# Nanobody recognition of an HD domain-containing protein

The target is an HD domain-containing protein from Eubacteriales, and the binder is a nanobody of 118 residues.

Target sequence: MYILEELKNDIKRRCESPNNLFGMGIYDHIKIVARYTIELAQLYGADVEVCEIAAWLHDIASITDYKLYENHHIHGADMAEKILNEYNYPPDKIHLVKLCILNHRGSVIKEKNSKEEICVADAISHYDTLPSLFHLAFVQRQLSIEEGTEFVKNKLERSYNKMSEESKEHYKQKKEMIKTIFKQGGHRGI

Starting nanobody: EVQLVESGGGLVQPGGSLTLSCAASGFAFSSYVMAWYRQAPGKKRELVAGVAKDGNTAYMDSVKGRFTISRDNAKNSVYLQMNSLRAEDTAVYYCAALIAPWVDLDYWGQGTLVTVSS

The predicted pose of the binder on its target:
Amino acid sequence: MYILEELKNDIKRRCESPNNLFGMGIYDHIKIVARYTIELAQLYGADVEVCEIAAWLHDIASITDYKLYENHHIHGADMAEKILNEYNYPPDKIHLVKLCILNHRGSVIKEKNSKEEICVADAISHYDTLPSLFHLAFVQRQLSIEEGTEFVKNKLERSYNKMSEESKEHYKQKKEMIKTIFKQGGHRGI
Amino acid sequence: EVQLVESGGGLVQPGGSLTLSCAASGFAFSSYVMAWYRQAPGKKRELVAGVAKDGNTAYMDSVKGRFTISRDNAKNSVYLQMNSLRAEDTAVYYCAALIAPWVDLDYWGQGTLVTVSS
Repeated sequence: MYILEELKNDIKRRCESPNNLFGMGIYDHIKIVARYTIELAQLYGADVEVCEIAAWLHDIASITDYKLYENHHIHGADMAEKILNEYNYPPDKIHLVKLCILNHRGSVIKEKNSKEEICVADAISHYDTLPSLFHLAFVQRQLSIEEGTEFVKNKLERSYNKMSEESKEHYKQKKEMIKTIFKQGGHRGI
Repeated sequence: EVQLVESGGGLVQPGGSLTLSCAASGFAFSSYVMAWYRQAPGKKRELVAGVAKDGNTAYMDSVKGRFTISRDNAKNSVYLQMNSLRAEDTAVYYCAALIAPWVDLDYWGQGTLVTVSS
């Protein structure tokens, strides 16, 4: 879609800007969230285009102006509306994109939320991957092996529990495989 | 244990200067965006200044040109030089360590009070 390619280029440019204090790591985060969002949107029969647009725009406030980091979900929804209006995107779809961005930081999405909101929120919760959590625990927080392992296990559990019941079932086997790895090759097995 | 300890606050006259310091420990300081926030009584906490891992800085409009944020990764410290202080700069100033918007592991200090008064 033409609008989507323009949005991706805009997001990349903002991530490259000196105004983005978080560096290009946030661009990698956004790309991965978009990939998982598309997967879930296809699985649940949601509007894939709306979901992908929302995923690419969900951190736009944080990468554009660090002053907007607090309440970035509110500022990001407003920025997304302005941008999408410039492309004459349908108003009802703009509203859905705004809701996805507003609600992406919540815990479990309540039943009355749209499929699109669930897809984006669950994709963000699923982003907590084993490599990123190990890097956070051992490199950034400098935890001991025991403390870091416990931190990673607890963070994975919390992130899994934030997802909708459908997404929990979809990722259940992956979660169990990770738990097996911790038992067999972790800090007590070797 | 993660610690962010602010110091350098106090009472100062309008037009005066203060330097705030924040000593950090318990985490990989060089991997974090460091920031100063402030909260005046009855107001929401607001960003004052931030400094990225690579040294890029950002400031709120009302302090730009008057305040300078800097970091010393060798000392695990971040500083806020505040010049030309005004009454509206009166607030509790908090040091913060921010890793990423999607990682809910930001660290906050307990704050240091700055009072600008005649």

The binding site is largely helical. A target loop carrying Pro18, Leu21 and Phe22 lies beside a stretch presenting Tyr66, Lys67, Tyr69 and Glu70. The nanobody's CDR3 loop reaches toward target Ile26, His29 and Tyr127, while part of CDR1 meets target Gln140 and Gln142.

All structures and binding effects described here are computed predictions rather than measurements. Residues are numbered sequentially along each chain, without an antibody numbering scheme. Each variant makes one replacement in the running best nanobody, initially the starting design.

## 1. V33I

Replacing Val33 in CDR1 with isoleucine leaves the ranking about the same. Valine rests against target Leu21, Phe22 and Tyr66, whereas isoleucine keeps only Leu21 and Phe22. Binder Asn56 gains contact with target Pro18, but CDR3 gives up some interactions, including the hydrogen bond from Asp106 to target Tyr69. The extra carbon brings no net benefit, and Val33 stays.

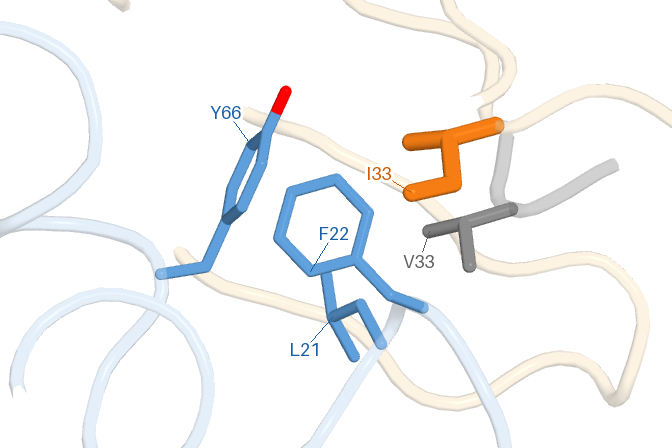
V33I, with the old side chain in gray, the new one in orange, and target Leu21, Phe22 and Tyr66 in blue. Here and below, any dashes link polar atoms that lie close in one sampled model; only those that persist from model to model count as bonds in the text.

## 2. T57H

With histidine in place of Thr57 in CDR2, predicted binding is essentially unchanged. Either residue only grazes target Leu21, so the imidazole ring appears to find no partner. Threonine is retained.

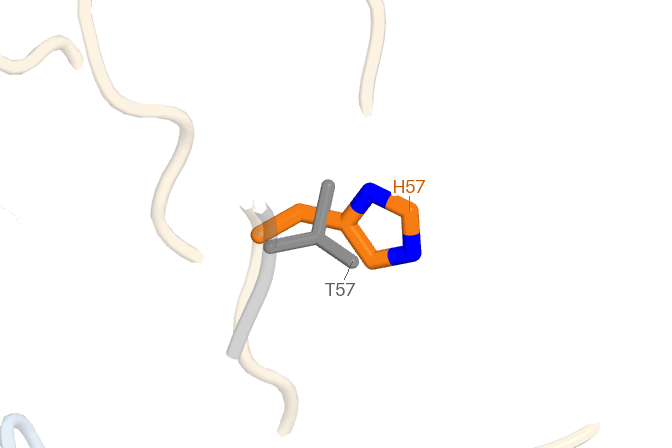
T57H, with no target residue close enough to be drawn.

## 3. A35Y

The variant with tyrosine for Ala35 in CDR1 ranks lower. Alanine sits against target Tyr66, and with tyrosine the complex cannot be modelled reliably. A plausible inference is that a space suited to a methyl group cannot accept a phenol ring. Ala35 stays.

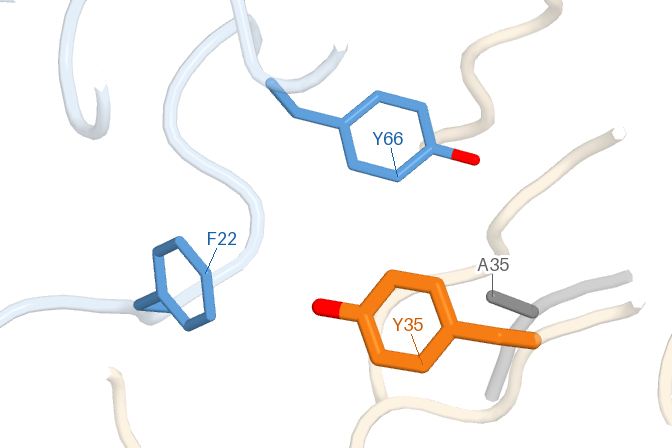
A35Y beside target Phe22 and Tyr66.

## 4. L105V

Shortening Leu105 in CDR3 to valine weakens predicted binding. Leucine makes hydrophobic contact with target Leu136 and Phe151. The variant has no dependable bound arrangement, so its contacts cannot explain the result. Valine both reaches less far and branches closer to the backbone, and this comparison alone does not separate those effects. Leucine is kept.

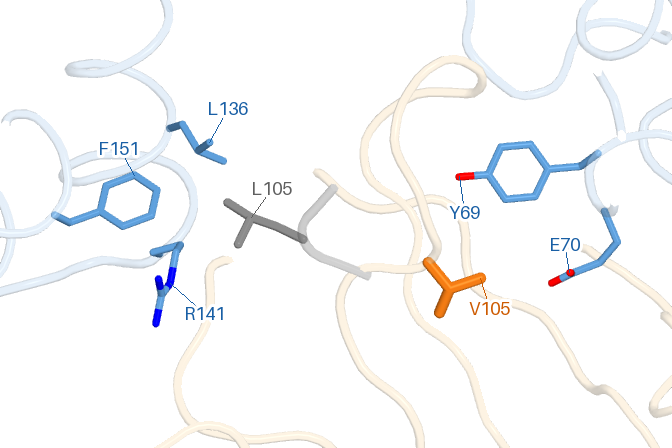
L105V laid onto the earlier design's pose, with target Tyr69, Glu70, Leu136, Arg141 and Phe151.

## 5. A58W

Tryptophan in place of Ala58 in CDR2 ranks lower. Alanine lies at the fringe of target Leu21 and Tyr66, and the placement of the tryptophan variant is uncertain. Light contact need not mean spare room: the indole may be too large for this edge of the interface. The replacement is dropped.

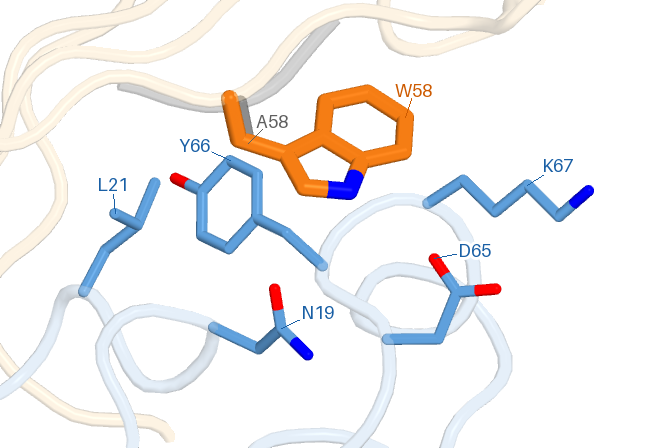
A58W near target Asn19, Leu21, Asp65, Tyr66 and Lys67.

## 6. T57A

Trimming Thr57 to alanine makes no appreciable difference to the ranking. Its faint contact with target Leu21 is no longer steady. Elsewhere, binder Asp104 gains a salt bridge to target Lys162, while binder Leu105 leaves target Leu136. As with histidine, the result suggests that this side chain contributes little, and the running best stands.

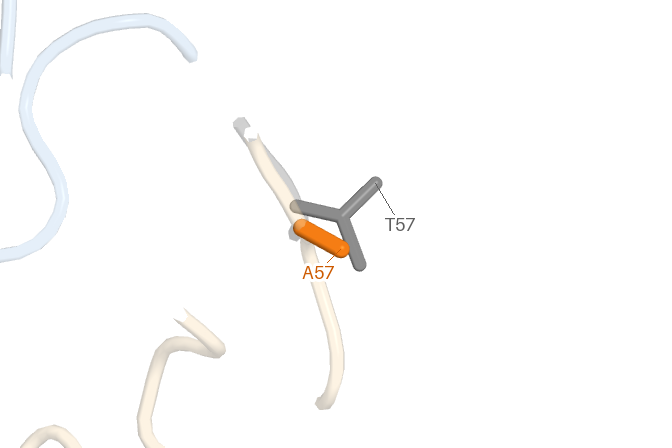
T57A, with no target residue near enough to appear.

## 7. A52G

Replacing Ala52 in CDR2 with glycine strengthens predicted binding. Alanine lies against target Leu21, which glycine scarcely reaches, but the neighbouring residues gain interactions. Binder Lys53 now forms a hydrogen bond to the backbone of target Phe22, and binder Asn56 bonds to the backbones of target Pro18 and Asn20. The salt bridge from binder Arg45 to target Glu70 and the hydrogen bond from binder Asp106 to target Tyr69 are lost.

Removing the methyl group probably gives CDR2 the room or backbone freedom to settle against the target loop. A52G is carried forward in the new running best.

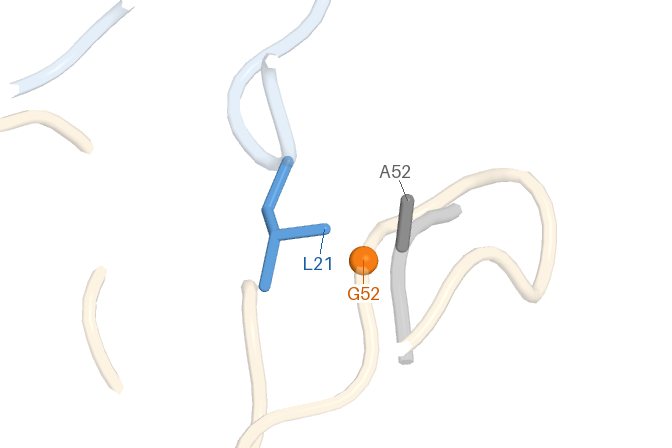
A52G beside target Leu21.

## 8. G50L

Leucine at Gly50 in CDR2 ranks far lower. Glycine only brushes target Leu21 and Tyr66, whereas leucine presses against both. However, binder Val33 loses target Tyr66, and binder Asn56 loses both its contact with target Leu21 and its hydrogen bond to the backbone of target Asn20. The added side chain may act as a wedge, making its own contacts at the expense of the surrounding fit. Gly50 stays.

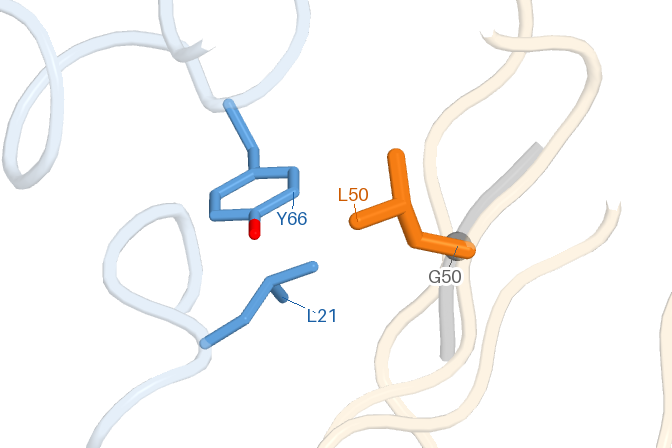
G50L with target Leu21 and Tyr66.

## 9. V51Y

Exchanging Val51 in CDR2 for tyrosine gives about the same rank. Neither side chain has more than a glancing contact with target Leu21. The links from binder Arg45 and Asp106 to target Glu70 and Tyr69 return, and binder Lys53 gains a main-chain hydrogen bond with target Leu21, while binder Val33 loses target Tyr66. Position 51 may tolerate bulk because it is not directed into the interface. Valine is retained.

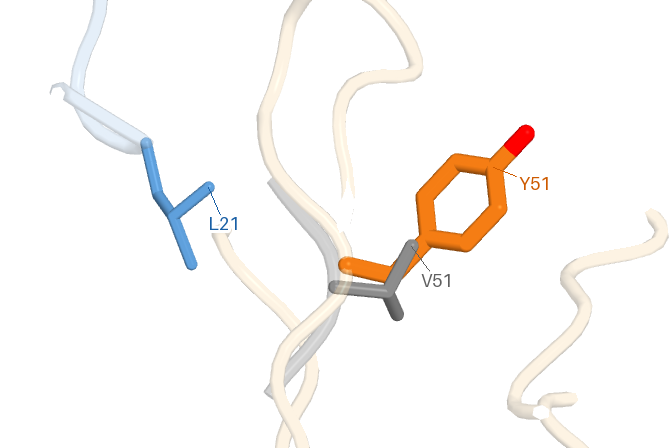
V51Y near target Leu21.

## 10. V103T

Predicted binding holds level when threonine replaces Val103 in CDR3. In the running best, valine only skims target Leu136; the similarly shaped but polar threonine lies against target Tyr69. Binder Pro101 trades target Phe22, Ile26 and Tyr69 for His29 and Tyr127, and binder Ala100 takes up the contact with Phe22. The loop seems to have an alternative arrangement of similar merit. Val103 stays.

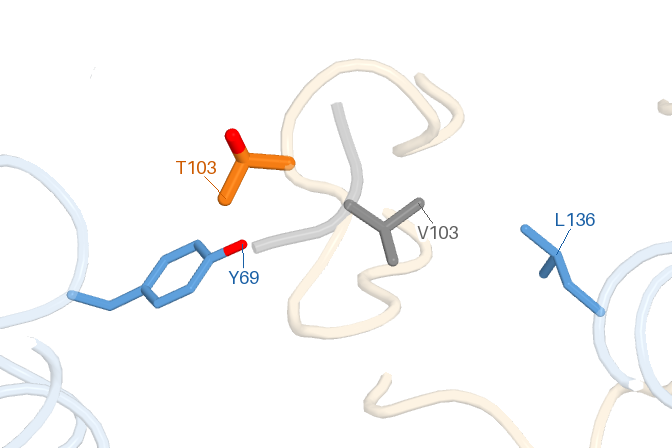
V103T with target Tyr69 and Leu136.

## 11. L105P

The variant with proline at Leu105 ranks alongside the running best. Leucine's contact with target Phe151 gives way to a marginal one with target Tyr69. Binder Met60 gains contact with target Lys67, and binder Val33 loses target Tyr66.

Since proline gives up Phe151 without a penalty, lost reach alone is unlikely to explain the earlier valine result. Loop conformation may matter, although the two replacements are also made in different backgrounds. Leu105 remains.

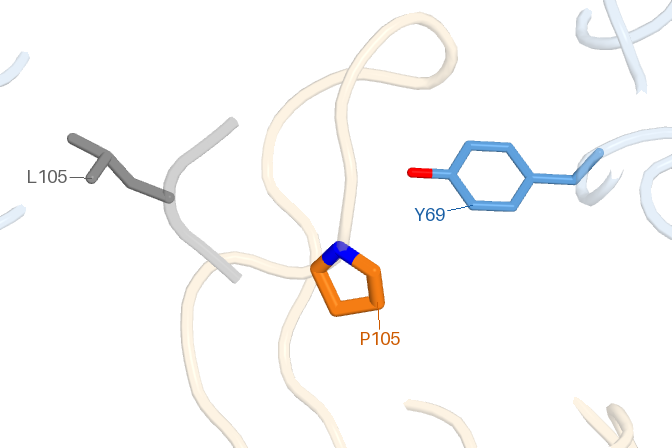
L105P near target Tyr69, with the old binder laid onto the new pose.

## 12. L98Q

With glutamine replacing Leu98 in CDR3, predicted binding is far stronger. Leucine in the running best contacts target Tyr69. Glutamine keeps that contact, lies against target Tyr66 as well, and forms a hydrogen bond to it. Tyrosine offers both a ring and a hydroxyl, so a side chain with a short hydrocarbon stem and an amide tip plausibly suits this spot better than a wholly nonpolar one.

Binder Arg45 also regains its salt bridge to target Glu70. The improvement comes even though binder Asn56 loses target Asn20 and Leu21, and binder Asp61 loses its salt bridge to target Lys67. L98Q joins A52G in the running best.

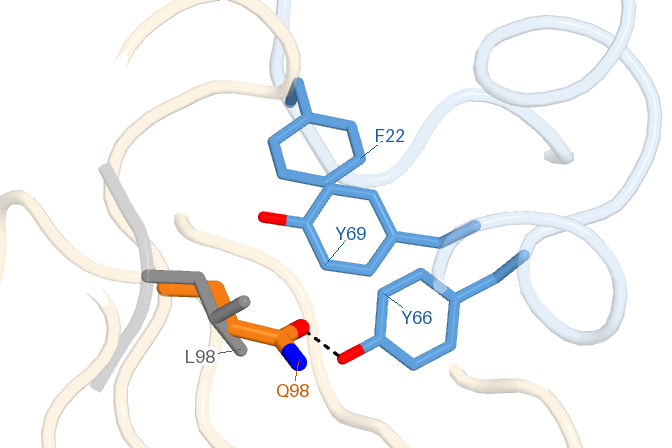
L98Q among target Phe22, Tyr66 and Tyr69.

## 13. Q98Y

Changing the new Gln98 to tyrosine ranks far lower. Tyrosine still touches target Tyr66 and Tyr69 but makes no hydrogen bond to Tyr66, and binder Ala58 loses contact with that ring. Binder Asn56 recovers target Asn20 and Leu21, and binder Asp104 pairs with target Lys162, without making up the difference. Leucine and tyrosine both lack glutamine's hydrogen bond, which supports the inference that a well-placed amide matters here. Gln98 is kept.

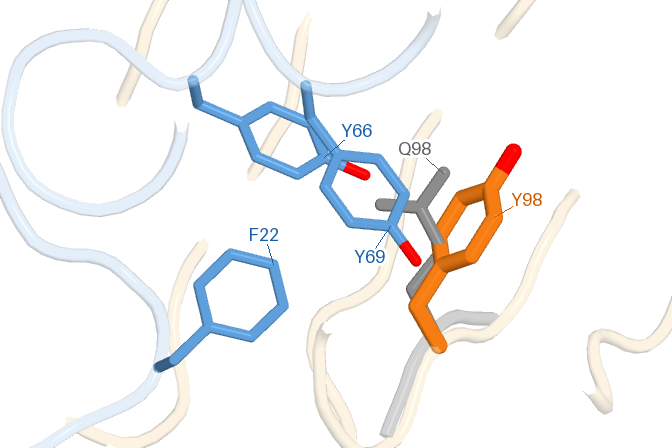
Q98Y among target Phe22, Tyr66 and Tyr69.

## 14. W102Y

Tyrosine for Trp102 in CDR3 leaves predicted binding about the same. Tryptophan nestles against target Gly25, Ile26, His29 and Tyr127. Tyrosine keeps Tyr127 and otherwise turns to target Leu133, Leu136 and Lys155. Binder Pro101 moves from target Phe22, Ile26 and Ser62 to His29, while binder Ala100 and Val103 meet target Phe22 and Tyr69, respectively. Either aromatic ring apparently finds a suitable surface as the loop adjusts. Trp102 stays.

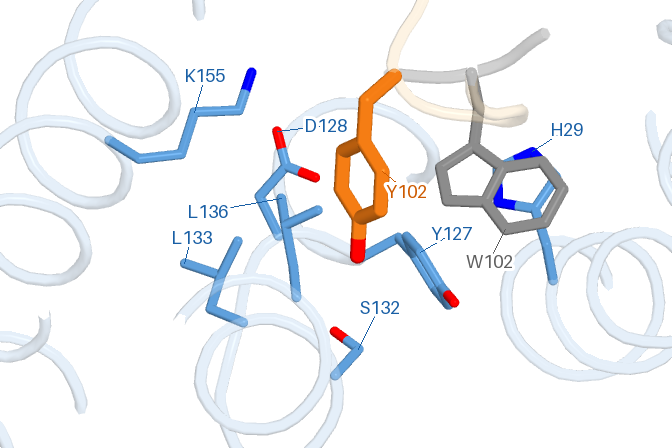
W102Y with nearby target residues including His29, Tyr127, Leu133, Leu136 and Lys155.

## 15. G26W

Predicted binding is weaker with tryptophan at Gly26 in CDR1. Glycine lies just within reach of target Arg141 and Gln142, and tryptophan finds no lasting partner. Target Gln140 also loses its main-chain hydrogen bond with binder Ala28 and its contact with binder Tyr32. Glycine may permit a CDR1 shape that the bulky residue disturbs, and it is retained.

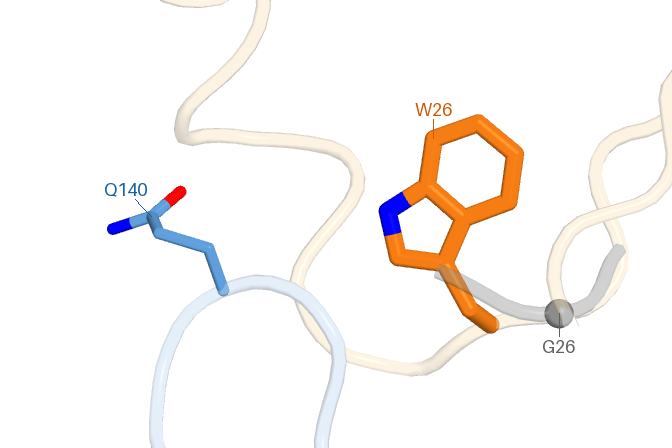
G26W near target Gln140.

## 16. N56M

Methionine in place of Asn56 in CDR2 ranks lower. Both residues touch target Pro18, but only asparagine forms a hydrogen bond to its backbone. The salt bridge between binder Arg45 and target Glu70 also disappears. Methionine's side chain cannot donate a hydrogen bond to a carbonyl, which probably accounts for part of the decline. Asn56 stays.

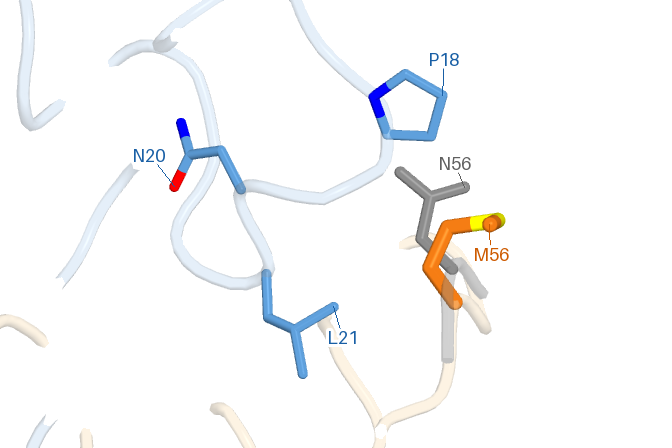
N56M beside target Pro18, Asn20 and Leu21.

## 17. T57Y

Placing tyrosine at Thr57 leaves the rank essentially where it is. Contact with target Leu21 remains slight, although binder Asn56 regains its own contact with Leu21 and its hydrogen bond to the backbone of target Asn20. Histidine, alanine and tyrosine all fare about as well as threonine, as expected for a peripheral side chain. The replacement is not carried forward.

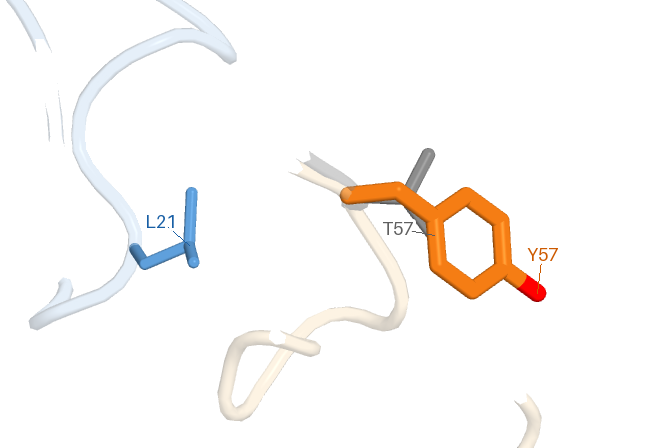
T57Y near target Leu21.

## 18. A28T

The variant with threonine for Ala28 in CDR1 ranks about the same. Both residues lie against target Gln140 and share a main-chain hydrogen bond with it. Threonine adds a hydrogen bond to the backbone of target Val139 and bonds to target Gln142, which alanine simply touches. These bonds may do little more than replace ones otherwise made with water. Ala28 remains.

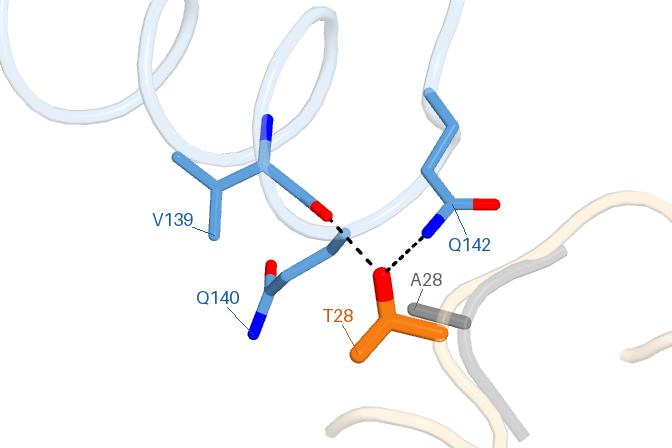
A28T with target Val139, Gln140 and Gln142.

## The final design and what the target favors

The best design overall carries A52G and L98Q. It ranks far higher than the starting nanobody, and its interface is predicted with confidence.

Final nanobody: EVQLVESGGGLVQPGGSLTLSCAASGFAFSSYVMAWYRQAPGKKRELVAGVGKDGNTAYMDSVKGRFTISRDNAKNSVYLQMNSLRAEDTAVYYCAAQIAPWVDLDYWGQGTLVTVSS

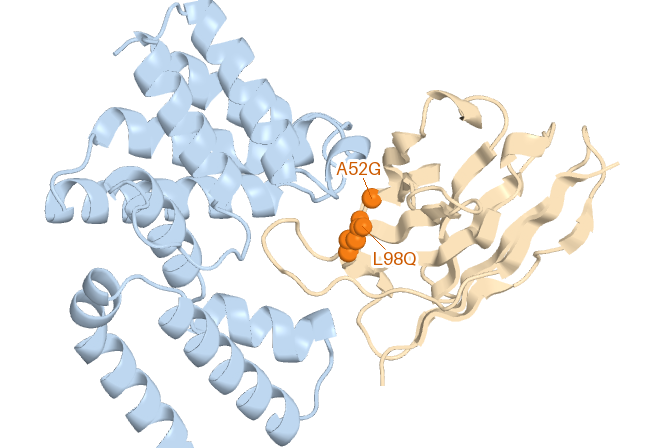
The whole final complex, with the target in pale blue, the binder in pale orange, and the side chains that differ from the start as orange spheres.

The predictions favor a close, uncrowded fit around target Leu21, Phe22, Tyr66 and Tyr69. At binder position 98 they prefer glutamine, which touches both tyrosines and forms a hydrogen bond to Tyr66, over leucine or tyrosine. In CDR2 they favor glycine at 52 and a hydrogen-bond donor such as asparagine at 56, with Lys53 and Asn56 engaging the backbone of the target loop. Small residues are preferred at binder positions 35, 50 and 58, as is glycine at 26, where it appears to support the hold of Ala28 and Tyr32 on target Gln140.

CDR3 supplies a broad hydrophobic surface through Pro101, Trp102 and Leu105, with some latitude: tyrosine serves about as well at 102, threonine at 103 and proline at 105. Polar links surround it in the model, from binder Arg45, Asp104, Asp106 and Tyr107 to target Glu70, Arg105, Tyr69 and Arg141, respectively, though no variant tests them directly.

The predictions argue against bulk at binder positions 26, 35, 50 and 58, against valine at 105, and against giving up the hydrogen bonds at 56 and 98. The replacements tried at 28, 33, 51 and 57 make little difference. On this target, predicted binding appears to depend more on placing polar groups well and leaving the loops room to settle than on adding larger side chains.